Target, a Sigma-70-like protein from Streptomyces: MLGYKAFCLRNENRYIQYARARSLEPVRARAVVESVLQTLVMQWPQIMSSDRPAFEAWEVLVCRVAAAAREARRGCDGQGRDTVHQALSGLEADVVLLRYRLSLSPAETADLMGLEVPEVTVSLRKGVSALLAPA

Starting nanobody, numbered sequentially along the chain: EVQLQESGGGLVQAGGSLRLSCAASGRTSSLFYMGWFRQAPGKEREFVAEIFLADGSTYYADSVKGRFTISRDNAKNTVYLQMNSLKPEDTAVYYCAAISFGPTVRAYWGQGTQVTVSS

Predicted starting complex, target first:
């Protein structure tokens, strides 16, 4: 599969870091990301023909991690719940998490999420604005 | 858990300068953002300047670009707003804000400091 192996080498560790920052235990985070990568290999031709392949892949990860995080709250003790996603939602929450929980640069964040750097900056500032707004 | 103390406001003639300070105390190790906002009488609070603490990146409202500079003291959780070439329309209460990654993501506001620019 052209490009798939390179994609995994480039992104797998940071996908795992994201899942862990979303409060998944290390073993669970690795299992979720392995499941994501299995989905991506099956869909690889469609992903590579899309306008934004890395963003398409990122959305699969976000969906799976969100589901796993929801399960963790119901089954095991949810004590490590992700406070960024409690306060914010969507793209803004992910950007804040990557930039400040994982200390990724704007360029690294953009690369991982399949966005452009200006989109990362806009999302970050929107997230800050939302956090500063009255309840 | 975090307290913000603004200082440095006052009365100044147009064309003059002031330097505002915002000192953060308490559980400051998780702060990632500090910023300045202002509110003139009868108007909504508006963004002035901000600094993201991890990489030092700064952003400014168009109305203050080139005249105001936000900076930080790396040894303390203190940010400054250097205000040069002040205009009467800069008259407002200036508020410091901060955001932390503590046990929850939280926003904090200071009490404000009055800046009055006379013509």

All structures and outcomes here come from computational prediction, not measurement, and real binding may differ.

## F101E

The first mutant replaces binder Phe101 in CDR3, which rests against target Val84, Val96, Tyr100 and Arg101. F101E is expected to weaken binding relative to the starting design, the initial reference. Glutamate forms a salt bridge with target Arg101 but leaves both valines. Despite small gains elsewhere, charge pairing apparently cannot replace the lost hydrophobic packing.

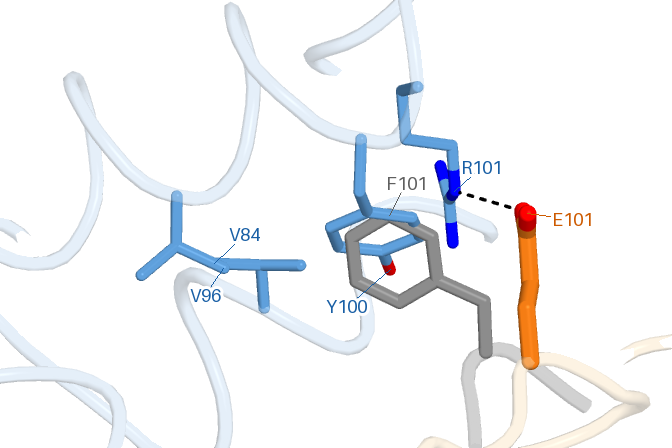
F101E with target Val84, Val96, Tyr100 and Arg101, showing the old side chain in gray, the new in orange and the target in blue. Dashes in these pictures mark polar contacts in a single prediction; the discussion ignores those that don't recur across predictions.

## F101W

The same phenylalanine becomes tryptophan. In the F101W variant, predicted recognition of the target about equals that of the reference, which stays in place. The larger ring keeps the original partners and adds target Leu97, while binder Phe32 reaches target Val96. The site seems to accommodate this bulk without rewarding it.

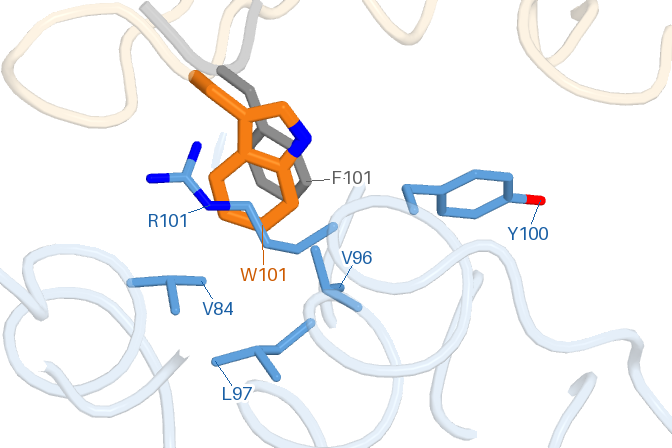
F101W with target Val84, Val96, Leu97, Tyr100 and Arg101.

## V105M

Binder Val105 in CDR3 lies against target Thr83, Val84 and Leu131. Given V105M, the binder will likely bind no differently, and the swap is not kept. Methionine preserves these contacts and extends to target Ala87, suggesting that a flexible nonpolar chain fits but adds little.

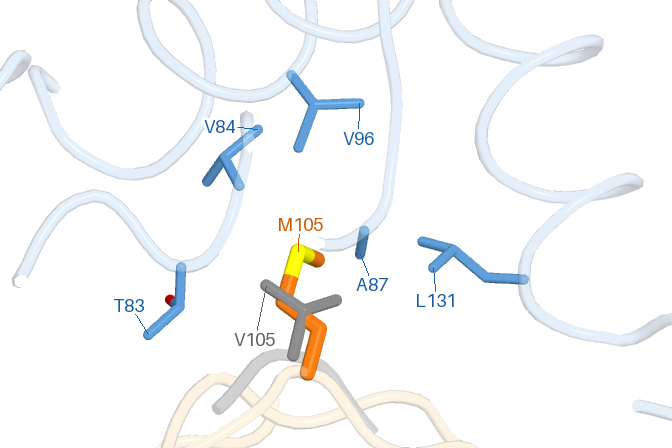
V105M with target Thr83, Val84, Ala87 and Leu131.

## F52L

Binder Phe52 in CDR2 spans target Tyr100, Leu124 and Val128. With F52L, the predicted hold on the target loosens. Leucine retains only Tyr100, probably because it lacks the ring's reach across this hydrophobic surface.

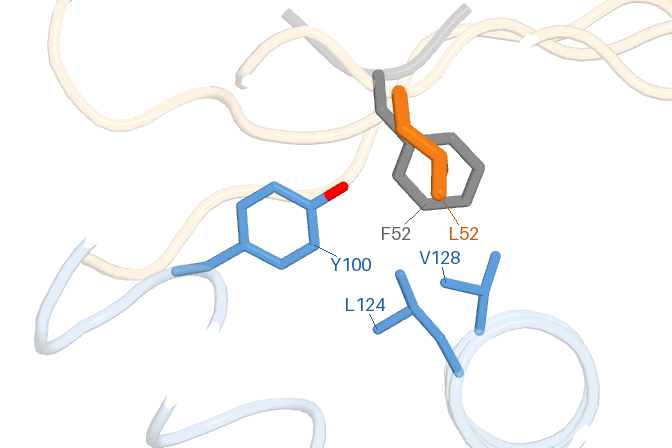
F52L with target Tyr100, Leu124 and Val128.

## F101Y

This swap adds a hydroxyl to binder Phe101, the ring contacting target Val84, Val96, Tyr100 and Arg101. Computed binding improves, and the F101Y mutant becomes the reference. Tyrosine keeps those partners and gains target Leu97. Tryptophan reaches Leu97 too, without benefit, so that contact alone does not explain the result. Tyrosine's size and polar tip may better suit a site with both nonpolar and charged residues.

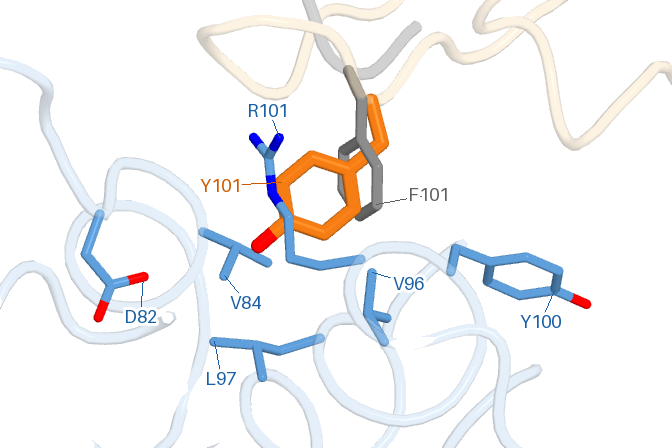
F101Y with target Val84, Val96, Leu97, Tyr100 and Arg101.

## E50Y

Binder Glu50 in CDR2 forms a salt bridge with target Arg125. E50Y is expected to weaken binding greatly. Tyrosine loses the bridge and only grazes target Leu124. Although new contacts appear elsewhere, binder Phe52 leaves target Arg125 and Val128, and binder Tyr101 leaves target Val96. The charge pair may help position the surrounding interface.

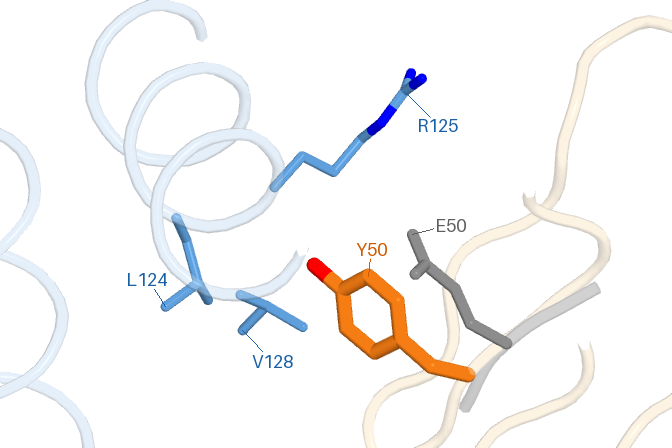
E50Y with target Leu124, Arg125 and Val128.

## P103V

Binder Pro103 in CDR3 makes only glancing contact with target Arg81 and Arg101. In the P103V variant, modelled recognition roughly matches the reference, so proline stays. Valine just brushes target Arg101, consistent with a peripheral position that contributes little.

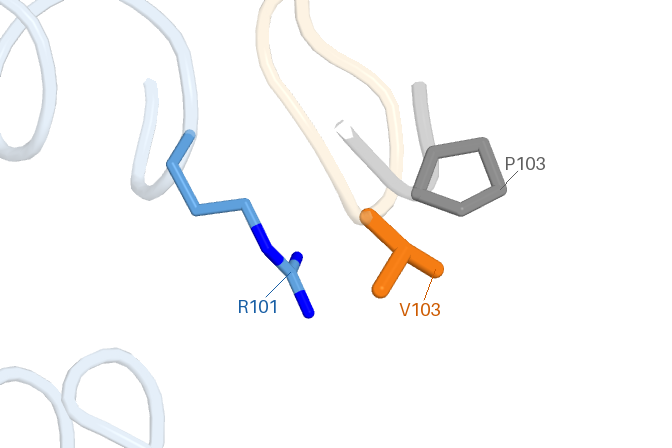
P103V with target Arg101.

## D55E

Binder Asp55 in CDR2 pairs with target Arg99 through a salt bridge. Given D55E, the binder is predicted to bind better, and this mutant, which also carries F101Y, becomes the reference. The bridge persists with no new partner, so the contacts alone do not explain the gain. The extra methylene may let the carboxylate meet the arginine with less strain.

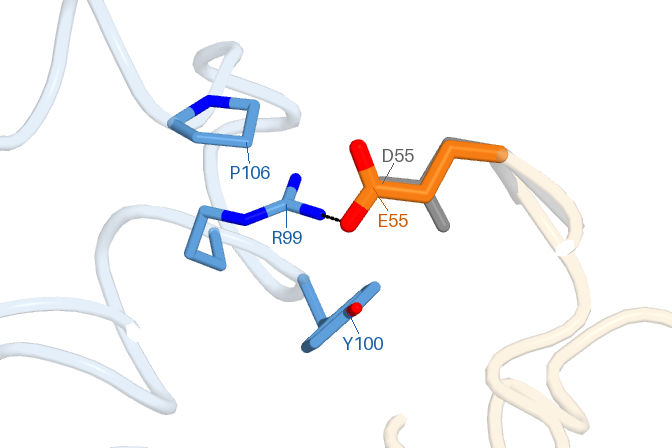
D55E with target Arg99, Tyr100 and Pro106.

## I99K

Binder Ile99 in CDR3 sits against Val128, Leu131 and Leu132 on a target helix. With I99K, the computed hold loosens sharply. The mutant has no reliable predicted placement, so its contacts cannot be read. A plausible cause is the cost of burying a charge among nonpolar side chains.

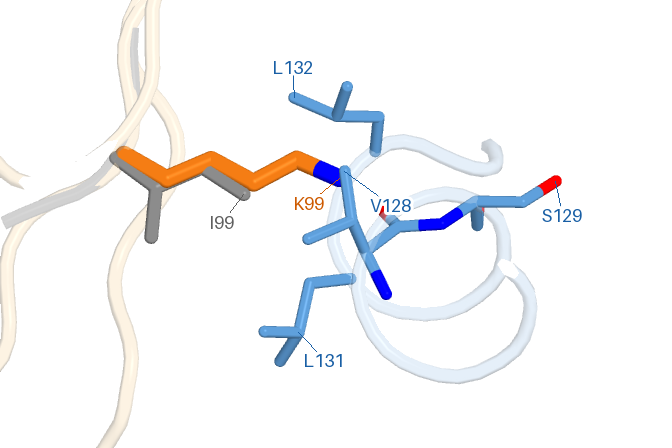
I99K laid onto the earlier design's pose, with target Val128, Leu131 and Leu132.

## V105L

In the current reference, binder Val105 contacts target Thr83, Val84 and Leu131, and makes a backbone hydrogen bond to Thr83. Under V105L, predicted binding deteriorates. Leucine gains target Leu88 but loses Thr83 and the hydrogen bond. Binder Tyr101 also leaves target Val84 and Val96, and binder Phe52 leaves target Tyr100. Since methionine is tolerated in the starting design, leucine's branching, more than its size, may displace the loop.

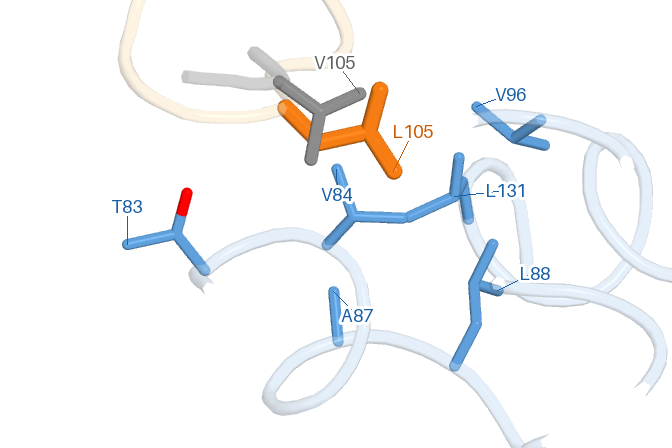
V105L with target Thr83, Val84, Leu88 and Leu131.

## E50K

This swap reverses the charge of binder Glu50, the partner of target Arg125. E50K is expected to weaken binding severely. Lysine finds no stable contact, binder Phe52 loses target Tyr100 and Arg125, and binder Tyr59 loses target Thr121. A new backbone hydrogen bond from binder Tyr101 to target Arg101 does not compensate. Repulsion may contribute, but neutral tyrosine also fares much worse, pointing to the missing carboxylate as the shared cause.

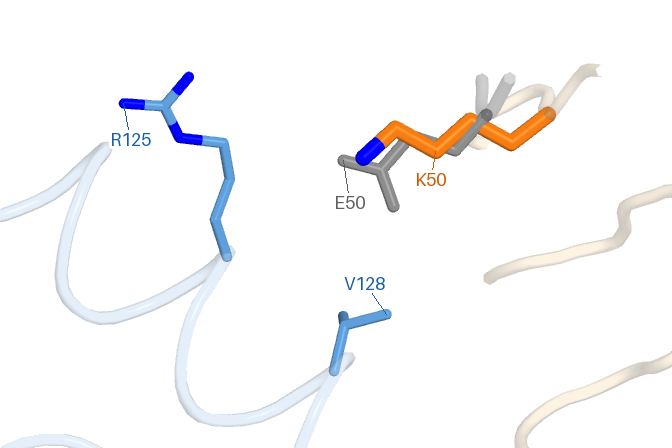
E50K with target Arg125 and Val128.

## F32L

Binder Phe32 in CDR1 leans on target Tyr100. In the F32L variant, predicted recognition is far poorer than in the reference. Leucine still touches Tyr100, but binder Phe52 no longer does. The two binder rings may hold that tyrosine cooperatively, though the small change in contacts does not fully explain so large a drop.

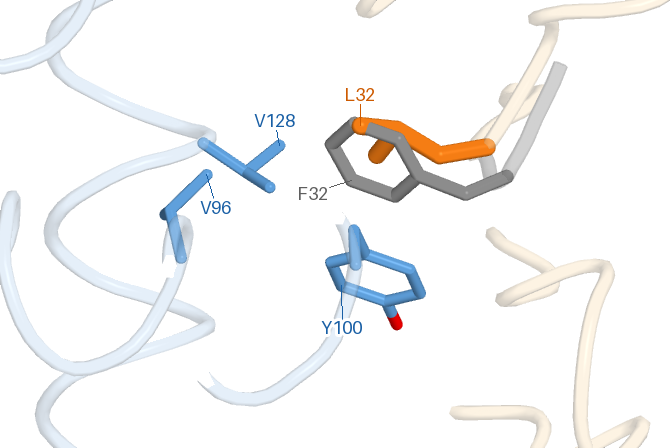
F32L with target Val96, Tyr100 and Val128.

## I99W

Tryptophan replaces binder Ile99, which contacts target Val128, Leu131 and Leu132. Given I99W, the binder will likely bind much worse. As with lysine, the prediction settles on no dependable arrangement of the complex. Hydrophobicity alone seems insufficient, and the site may need a compact side chain, which neither replacement offers.

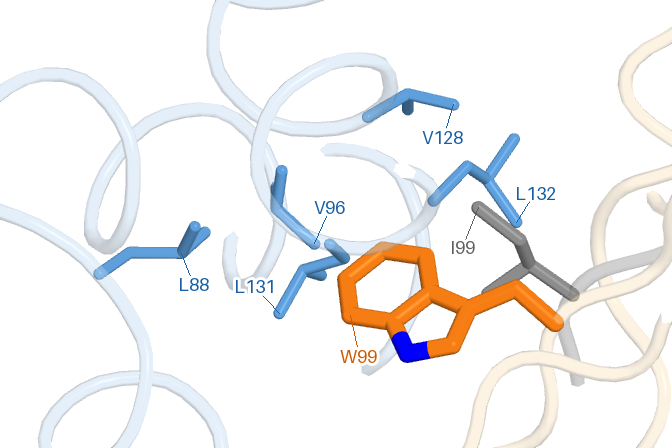
I99W laid onto the earlier design's pose, with target Val128, Leu131 and Leu132.

## E55Y

Binder Glu55, carried forward from D55E, forms the salt bridge with target Arg99. With E55Y, the modelled hold on the target loosens. Tyrosine lies against target Ser105 and Pro106 instead, and this packing appears to be worth less than the charge pair that either acidic residue provides.

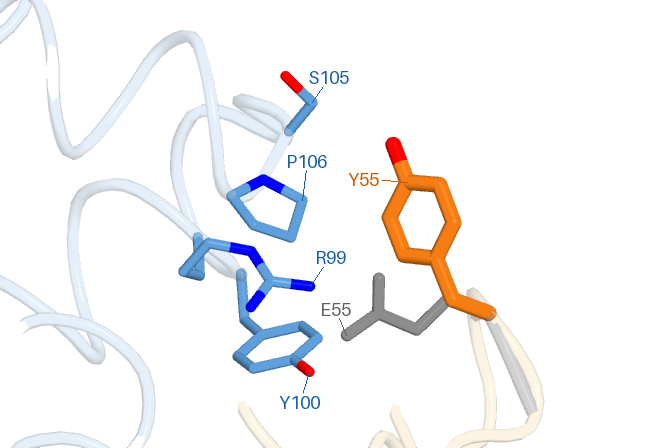
E55Y with target Arg99, Ser105 and Pro106.

## Y33L

Binder Tyr33 in CDR1 covers target Val128 and Leu132. Under Y33L, computed binding falls below that of the reference. Leucine keeps Val128 but loses Leu132, as does binder Ala97. The shorter side chain probably leaves this end of the hydrophobic patch less well packed.

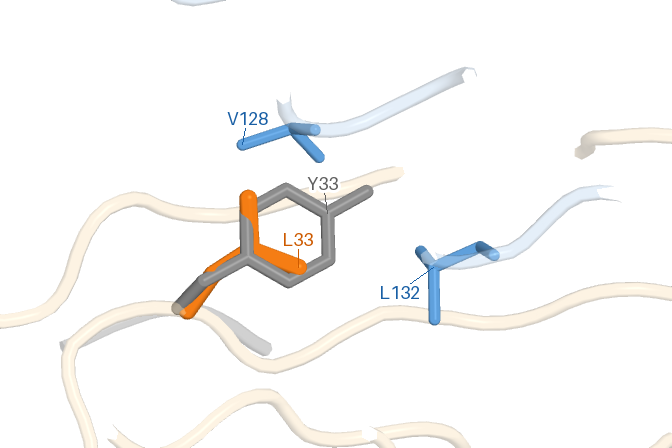
Y33L with target Val128 and Leu132.

## Final design and target preferences

The best design overall combines F101Y and D55E. It is predicted to bind far better than the starting nanobody, with a confidently modelled interface.

Final sequence: EVQLQESGGGLVQAGGSLRLSCAASGRTSSLFYMGWFRQAPGKEREFVAEIFLAEGSTYYADSVKGRFTISRDNAKNTVYLQMNSLKPEDTAVYYCAAISYGPTVRAYWGQGTQVTVSS

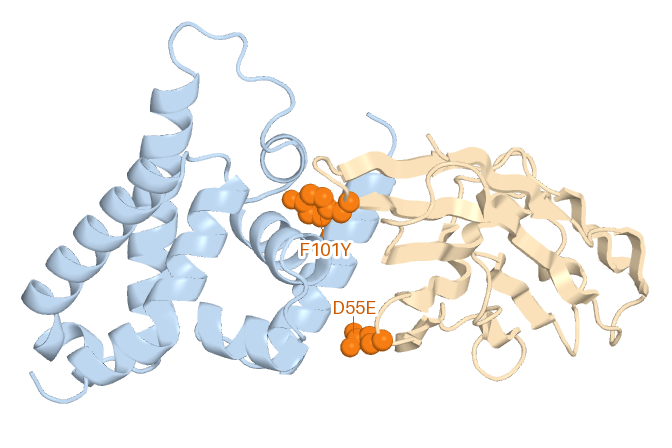
The final complex, with the target in pale blue, the binder in pale orange and the side chains changed by F101Y and D55E as orange spheres.

The predictions favor a binder that covers the target's nonpolar helical surfaces and pairs acidic side chains with two of its arginines. Binder Glu50 meets target Arg125, and binder position 55 meets target Arg99, where glutamate is preferred to aspartate.

Aromatic rings are favored at binder positions 32, 33, 52 and 101. Phe32 and Phe52 gather on target Tyr100, while binder Tyr33 covers target Val128 and Leu132. Tyrosine is the best residue tried at binder position 101, facing target Val84, Val96, Leu97, Tyr100 and Arg101.

Compact aliphatic residues suit binder Ile99, against target Val128, Leu131 and Leu132, and binder Val105, against target Thr83, Val84 and Leu131. Methionine is tolerated at binder position 105, as is valine at the peripheral position 103.

The predictions disfavor removing either acid, putting leucine at binder positions 32, 33, 52 or 105, placing charge or bulk at 99, and trading the ring at 101 for a salt bridge. Added contacts alone are a poor guide to predicted binding, and both retained swaps are small changes that preserve an existing interaction.